The binder covered a patch of strands and adjoining loops on a bacterial VOC domain-containing protein, a surface of many nonpolar side chains interspersed with polar ones. The binder was an antibody Fv, and its residues are numbered sequentially along each chain. All structures and binding outcomes described here were computed, and none was measured.

Target sequence: MIESIGQVMLYVNDVSQAVTFWQEQVGFKRVVALPQQNGAYLISPKLDSEVSFVLHDKQKVAQLDPTAVLATPAILFSTKDLAKTWQKLKDNGVKVSPITQMGPLKVFNFCDLEENYFAVQEIQ

Starting design: VH: QVQLVQSGAEVKKPGASVKVSCKASGYNFTLYFINWVRQAPGQGLEWMGDISPSGGYTQYDKKFQGRVTMTRDTSISTAYMELSRLRSDDTAVYYCARAYGEAGIDYSLDVWGQGTTVTVSS VL: DIQMTQSPSFLSASVGDRVTITCRASQGILAFLAWYQQKPEKAPKRLIYAASKLQSGVPSRFSGSGSGTEFTLTISSLQPEDFATYYCQQTYDFPWTFGQGTKLEIK

Here is the predicted structure of the unmutated complex.
């Protein structure tokens, strides 16, 4: 039986810049170079996060597989303190939307340096 | 295919109420917000409010707060918009439209109903 | 509320022309902007979302650009079926306001 979701692939134009964005501006704690995967990086919010992202070079992937779907998937992050997270991202120069009530969820959006958009919800 | 089908045209007198239905098919109704947008004759689009189908949570534009009620019945994949204390300037075409609601990344309206004409006249 | 102002309100053009419609937000909205096309007596149809992403099934002659406060919809080579009214909508902050519309007519 499937035990868990392991990794989600994110395709970017500049992997080095993306790693810096996620580590320094968003505050991801785990960053692991994967040099044998065309210079990809494994990243996650915490060292013990169950799910990781793998940042791949979009052009290199497209060259290897011209049929690859490279769009950013819809990703909803969770935090226990949405207002504090929002303020920290904003203070670190991340472009953020206002906190908004969307049905049962309090959420905001942010984007990376390549205009890929993500959401954050508040959890207990 | 993905489709939103609205109830038929209504003629009402000032002071009455109108309830418009919007039946969804071809997709999981509980994954998308239903928005209501109206258009007065010769005018632009005006957003009225939305409803989260999973919990029935609503948000209304302040212009309609106190006069509009948005509901849904998930068992028949149908959303409703009721506007009360109608006046002549409520004469418009009323559209339902959906937006993906779970991830919160794109709140724009990808599928629209055909519209329901509501005429308010004495 | 965020005000969305389109320009021009009315545009006359010929088949084959390149057409540009502008939408300006009263404050920064990042890329949370959509474009809709509406033909007479029909419901609106989404063309562009997230400022620049083309809706599936929409012809590639349509493109969107911009971020922050200034956005454009471009039709690279106008076709007879493109004569319609175009609306922008911001989805950055509640309520999700529309622009007043741009009517594109045949010259």
């Amino acid at each position: 039986m499937i035990e868990s979701i392991g990794q989600v692939m994110l395709y970017v134009n500049d992997v080095s810049q993306a790693v810096t964005f996620w580590q320094e501006q968003v505050g991801f704690k785990r960053v692991v170079a994967l040099p044998q995967q065309n210079g990809a990086y494994l990243i996650s919010p915490k060292l013990d996060s169950e799910v990781s992202f793998v940042l791949h070079d979009k052009q290199k992937v497209a060259q290897l597989d011209p049929t690859a779907v490279l769009a950013t998937p819809a990703i909803l992050f969770s935090t226990k303190d949405l207002a504090k997270t929002w303020q920290k991202l904003k203070d670190n120069g991340v472009k953020v939307s206002p906190i908004t009530q969307m049905g049962p969820l309090k959420v905001f959006n942010f984007c990376d340096l390549e205009e890929n958009y993500f959401a954050v919800q508040e959890i207990q | 295919q993905v489709q939103l089908v609205q109830s038929g045209a209504e003629v009402k007198k000032p002071g009455a109420s109108v309830k418009v239905s919007c039946k969804a098919s071809g997709y999981n109704f509980t994954l998308y917000f239903i928005n209501w947008v109206r258009q007065a004759p010769g005018q632009g689009l005006e957003w009225m409010g939305d409803i989260s189908p999973s919990g029935g949570y609503t948000q209304y534009d302040k212009k309609f707060q106190g006069r509009v009620t948005m509901t849904r019945d998930t068992s028949i994949s149908t959303a409703y918009m009721e506007l009360s204390r109608l006046r002549s300037d409520d004469t418009a075409v009323y559209y339902c439209a959906r937006a993906y609601g779970e991830a919160g990344i794109d709140y724009s309206l990808d599928v629209w109903g055909q519209g329901t004409t509501v005429t308010v006249s004495s | 509320d965020i005000q969305m102002t389109q320009s021009p309100s009315f545009l006359s053009a010929s088949v084959g022309d390149r057409v540009t419609i502008t939408c300006r937000a009263s404050q920064g909205i990042l890329a949370f902007l959509a474009w809709y096309q509406q033909k007479p007596e029909k419901a609106p149809k989404r063309l562009i979302y997230a400022a620049s992403k083309l809706q599936s099934g929409v012809p590639s002659r349509f493109s969107g650009s911009g971020s922050g406060t200034e956005f454009t919809l471009t039709i690279s080579s106008l076709q007879p079926e493109d004569f319609a009214t175009y609306y922008c909508q911001q989805t950055y902050d509640f309520p999700w306001t529309f622009g007043q519309g741009t009517k594109l007519e045949i010259k």

At the start, heavy-chain F33, Y57 and Y107 gathered around target M102, G103 and P104, while heavy-chain I105 lay against target A74. The light chain covered target K95, S97, P98, N109 and Y117.

In round 1, the binder was given light-chain F32I+Y92V and was predicted to bind worse than the starting design. Light-chain F32, in CDR-L1, had rested on target N109 and Y117, and light-chain Y92, in CDR-L3, on target S97 and P98. With both rings replaced by smaller, branched side chains, the binder could not be placed reliably. Lost packing surface was a plausible cause, although neither change was tested alone.

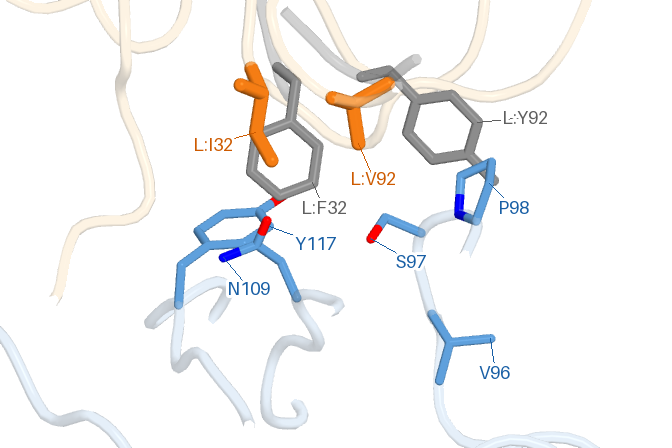
Light-chain F32I+Y92V near target S97, P98, N109 and Y117, with old side chains in gray, new ones in orange and target residues in blue. Here and below, any dashes link polar atoms that lie close in one sampled model; the description keeps to bonds found in a majority of the models.

In round 2, heavy-chain G104F+D106L gave a predicted interface far better than that of the starting design. In CDR-H3, the glycine had only grazed target N109 and A119, and the aspartate had made no lasting contact. The new phenylalanine lay against target L76, M102, L105 and V107, the leucine met target Y117, and both formed backbone hydrogen bonds to target N109. Together they probably buried nonpolar surface and anchored the loop to a strand. The pair was carried forward in the current lead.

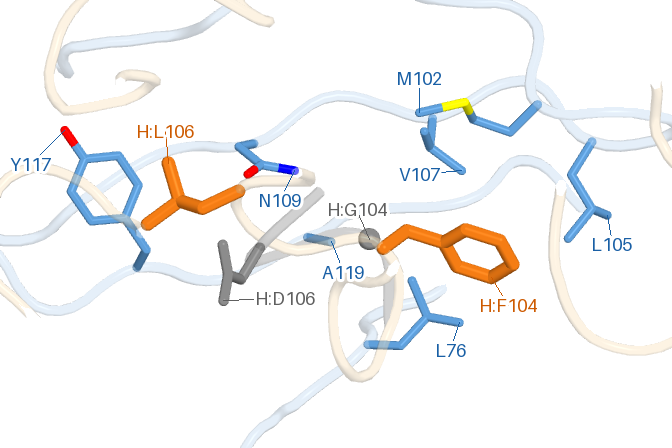
Heavy-chain G104F+D106L with target L76, M102, L105, V107, N109 and Y117.

In round 3, the predicted effect of heavy-chain F33Y on binding was detrimental. This CDR-H1 phenylalanine had touched target M102 and G103. Tyrosine still leaned on the methionine and added hydrogen bonds to the backbone of both residues, but CDR-H3 lost contacts with target A74 and L76. Satisfying the hydroxyl may have cost packing elsewhere.

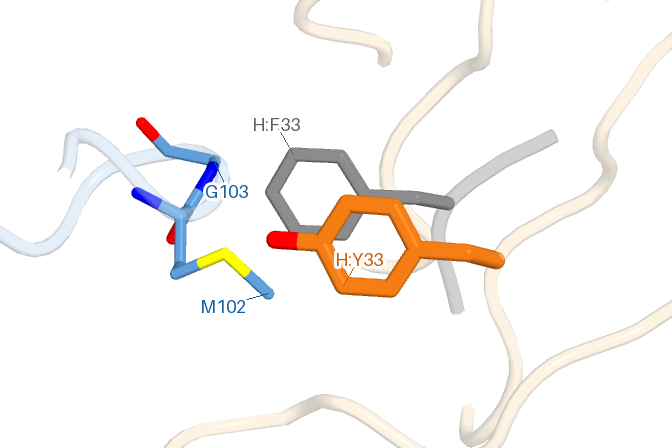
Heavy-chain F33Y beside target M102 and G103.

Given heavy-chain S52N in round 4, the binder was expected to bind better than the current lead. The CDR-H2 serine had skimmed target G103 and P104, and asparagine touched target M102 and L105 just as lightly. Nearby, heavy-chain Y57 and Q59 gained packing on target M102 as heavy-chain F104 and Y107 lost it, and heavy-chain F33 traded target G103 for L105. The benefit therefore seemed indirect. The change was kept.

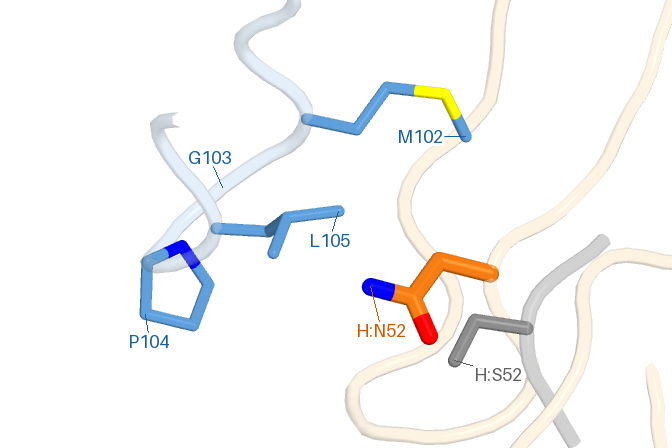
Heavy-chain S52N with target M102, G103, P104 and L105.

In round 5, the modelled interface with heavy-chain L106F + light-chain D93E was far worse than that of the current lead. Phenylalanine retained leucine's contact with target Y117 but lost the backbone hydrogen bond to target N109. Glutamate scarcely met target P98, on which the shorter aspartate had rested. This round alone could not apportion the damage.

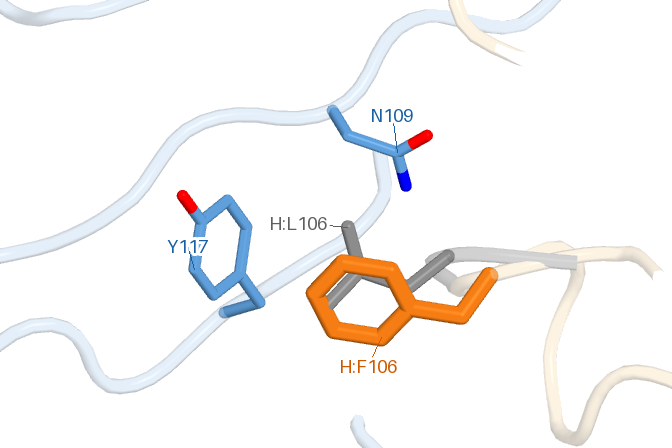
Heavy-chain L106F beside target N109 and Y117.

In round 6, the computed effect of heavy-chain L106F alone was strongly detrimental to binding. Again the ring stayed on target Y117 while the hydrogen bond to target N109 disappeared, and heavy-chain Y57 and Q59 left target M102. This change was thus sufficient for a large loss, perhaps because a rigid ring fitted the space less well than leucine.

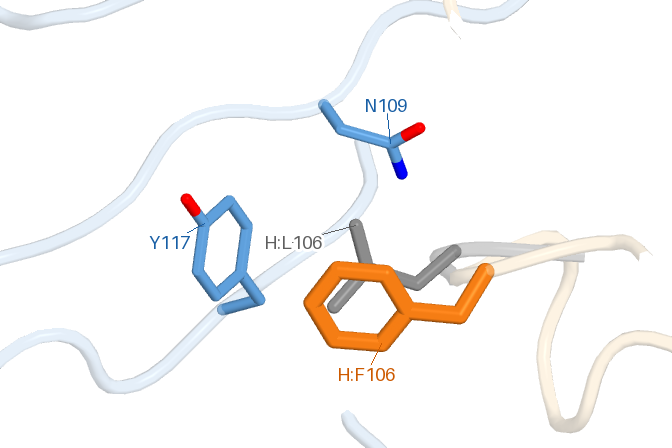
Heavy-chain L106F with target N109 and Y117.

In round 7, a binder given heavy-chain N52M+L106Y was predicted to bind worse. Methionine gave up asparagine's light contacts with target M102 and L105. Tyrosine behaved much as phenylalanine had, touching target Y117 without the hydrogen bond to target N109. Either change could have contributed.

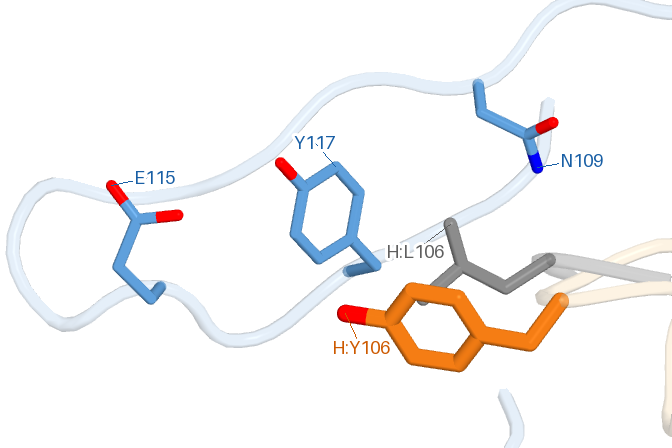
Heavy-chain L106Y near target N109, E115 and Y117.

In round 8, heavy-chain L106V gave a predicted interface worse than that of the current lead. Valine preserved both the hydrogen bond to target N109 and the contact with target Y117, yet heavy-chain F33 lost target L105, and heavy-chain Y57 lost target M102 and G103. The hydrogen bond was evidently not enough, and leucine's length and shape probably helped to seat the whole binder.

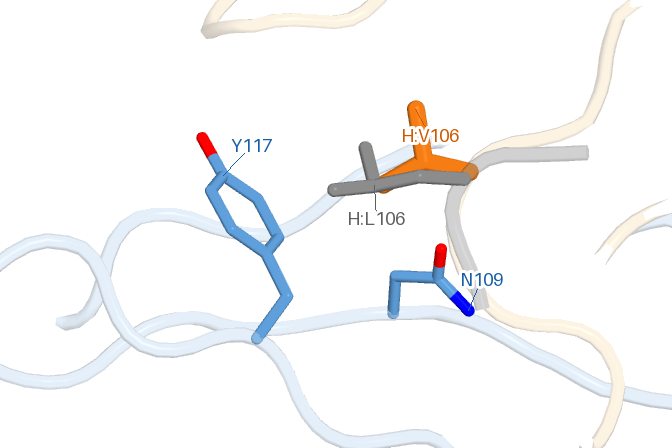
Heavy-chain L106V beside target N109 and Y117.

In round 9, the predicted effect of heavy-chain E102R+L106F on binding was strongly detrimental. Arginine lay against target A74, as the CDR-H3 glutamate had, while phenylalanine again lacked the hydrogen bond to target N109. Because L106F had caused a large loss by itself, the result said little about arginine.

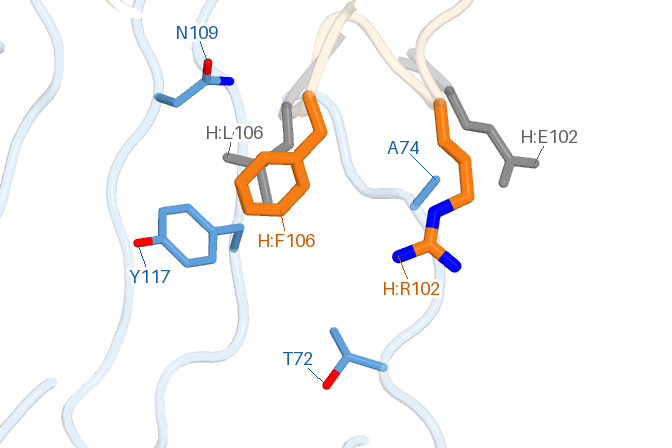
Heavy-chain E102R+L106F with target T72, A74, N109 and Y117.

Given light-chain Y92F in round 10, the binder was expected to bind about as well as the current lead. Phenylalanine covered target S97 and P98 just as tyrosine had, suggesting that the ring mattered more than its hydroxyl, as often happens next to proline. The lead retained tyrosine.

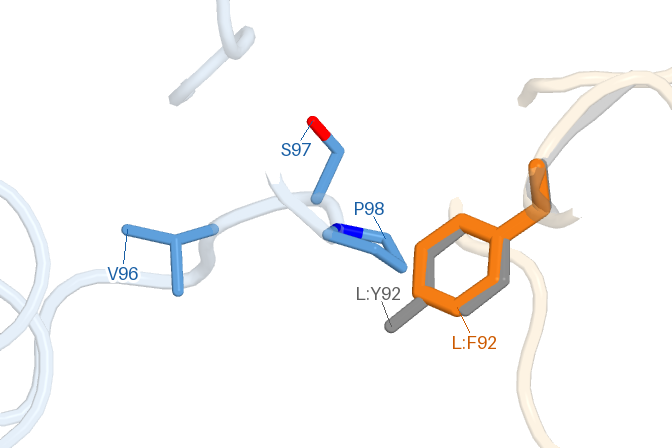
Light-chain Y92F beside target V96, S97 and P98.

In round 11, the modelled interface with heavy-chain F104Y+I105L was roughly equal to that of the current lead. Tyrosine kept the backbone hydrogen bond to target N109 and the packing on target L105 and V107, exchanging target L76 for M102. Leucine reproduced isoleucine's contacts with target A74, Y117, F118 and A119. These conservative changes seemed tolerable together, but were not adopted.

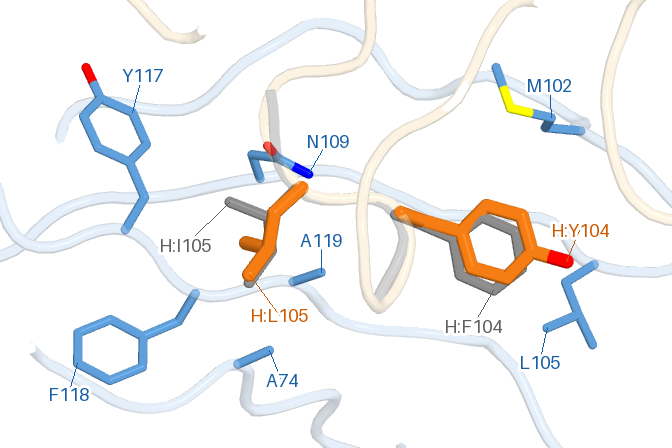
Heavy-chain F104Y+I105L among target A74, M102, L105, N109, Y117, F118 and A119.

In round 12, the computed effect of heavy-chain A103L+I105Y on binding was strongly detrimental. Alanine had fitted against target A74 and L76, and isoleucine against target A74 and Y117 through A119. Leucine now occupied target A74 and A119 and made a backbone hydrogen bond to target N109, while tyrosine lay on target N109 and Y117. The combined bulk appeared to have pushed CDR-H3 out of its former position.

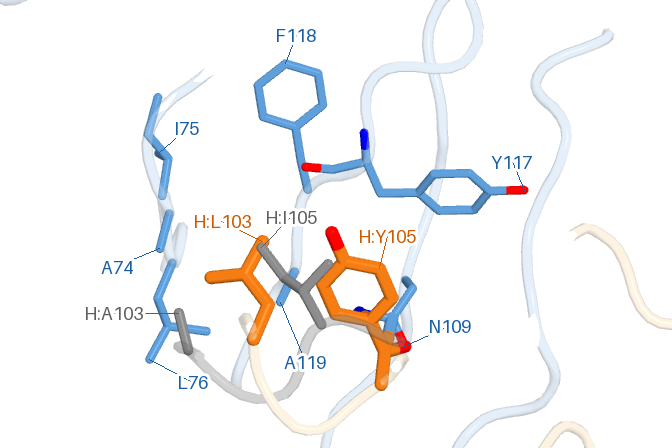
Heavy-chain A103L+I105Y with target A74, L76, N109, Y117, F118 and A119.

In round 13, a binder given heavy-chain Y107E was predicted to bind better. By this stage the CDR-H3 tyrosine had no persistent contact with the target, and glutamate made none either, so the contacts did not explain the gain. The change was carried into the current lead.

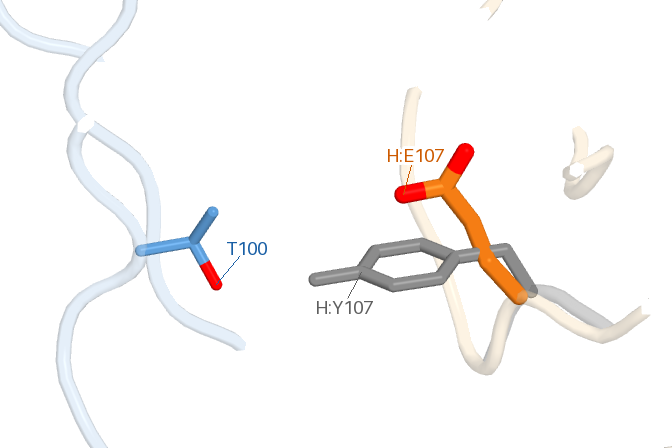
Heavy-chain Y107E with target T100.

In round 14, heavy-chain L106F, now alongside heavy-chain E107, gave a predicted interface worse than that of the current lead. This time phenylalanine kept both the hydrogen bond to target N109 and the contact with target Y117. Light-chain F32 gained packing on that tyrosine, but light-chain A31 lost its backbone hydrogen bond to it. The ring again seemed a poorer fit than leucine.

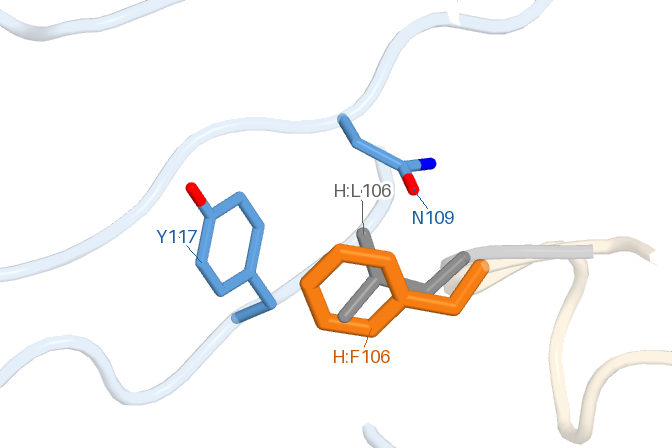
Heavy-chain L106F near target N109 and Y117.

In round 15, the predicted effect of heavy-chain E102R alone was strongly detrimental to binding. Glutamate had rested on target A74, whereas arginine found no stable partner. Heavy-chain A103 also left target A74, and heavy-chain F104 lost target L105 and V107. The longer, oppositely charged side chain may have unsettled the loop.

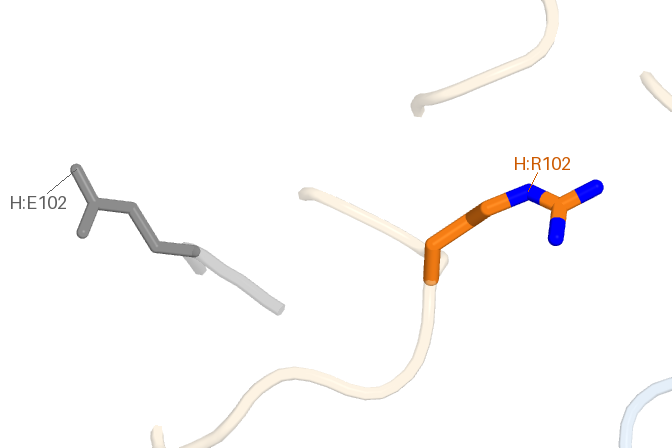
Heavy-chain E102R, with the old binder laid onto the new pose and no target residue close enough to draw.

Given light-chain L30K in round 16, the binder was expected to bind far worse. The CDR-L1 leucine had lain against target K95 and Y117, and the variant yielded no dependable model of the complex. Lysine would have put a positive charge beside target K95, so repulsion and lost nonpolar packing were plausible causes.

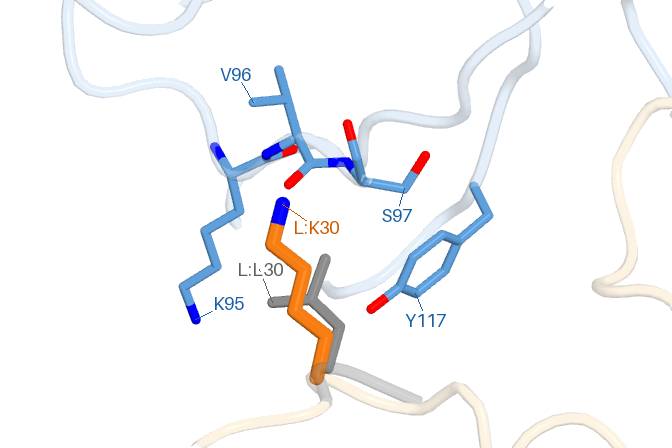
Light-chain L30K, laid onto the earlier design's pose, with target K95, V96, S97 and Y117.

In round 17, the modelled interface with heavy-chain Y57F was about equal to that of the current lead. Either ring at this CDR-H2 position covered target M102, G103 and P104, so the hydroxyl appeared dispensable. The lead remained unchanged.

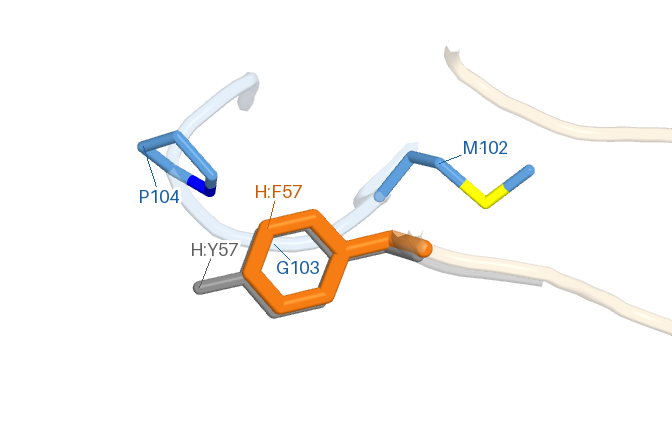
Heavy-chain Y57F beside target M102, G103 and P104.

The best design overall carried heavy-chain S52N+G104F+D106L+Y107E with the original light chain. It was predicted to bind far better than the start, and its interface was modelled with confidence.

Final design: VH: QVQLVQSGAEVKKPGASVKVSCKASGYNFTLYFINWVRQAPGQGLEWMGDINPSGGYTQYDKKFQGRVTMTRDTSISTAYMELSRLRSDDTAVYYCARAYGEAFILESLDVWGQGTTVTVSS VL: DIQMTQSPSFLSASVGDRVTITCRASQGILAFLAWYQQKPEKAPKRLIYAASKLQSGVPSRFSGSGSGTEFTLTISSLQPEDFATYYCQQTYDFPWTFGQGTKLEIK

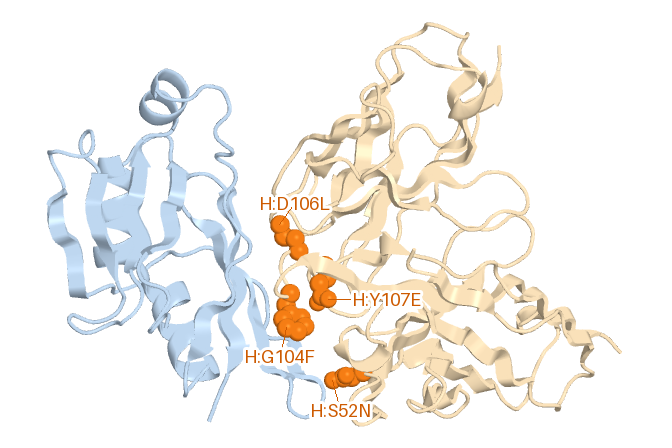
The whole final complex, with the target in pale blue, the binder in pale orange and side chains that differ from the start as orange spheres.

Against this target, the predictions favored a nonpolar stretch of CDR-H3 held to target N109 by backbone hydrogen bonds. It combined an aromatic ring at heavy-chain 104 against target L105 and V107, a branched aliphatic side chain at heavy-chain 105 over target A74 and Y117 through A119, and leucine at heavy-chain 106 on target Y117. Glutamate was preferred at heavy-chain 102 and, for unexplained reasons, at heavy-chain 107. Around target M102, the favored residues were heavy-chain F33, either aromatic ring tested at heavy-chain 57, and heavy-chain N52, which hydrogen-bonded to the methionine's backbone in the final model. Light-chain L30, A31, F32 and a ring at position 92 supported the other side of the interface.

The predictions argued against phenylalanine or valine at heavy-chain 106, tyrosine at heavy-chain 33, arginine at heavy-chain 102 and lysine at light-chain 30. They also disfavored enlarging heavy-chain 103 and 105 together, or removing both rings at light-chain 32 and 92.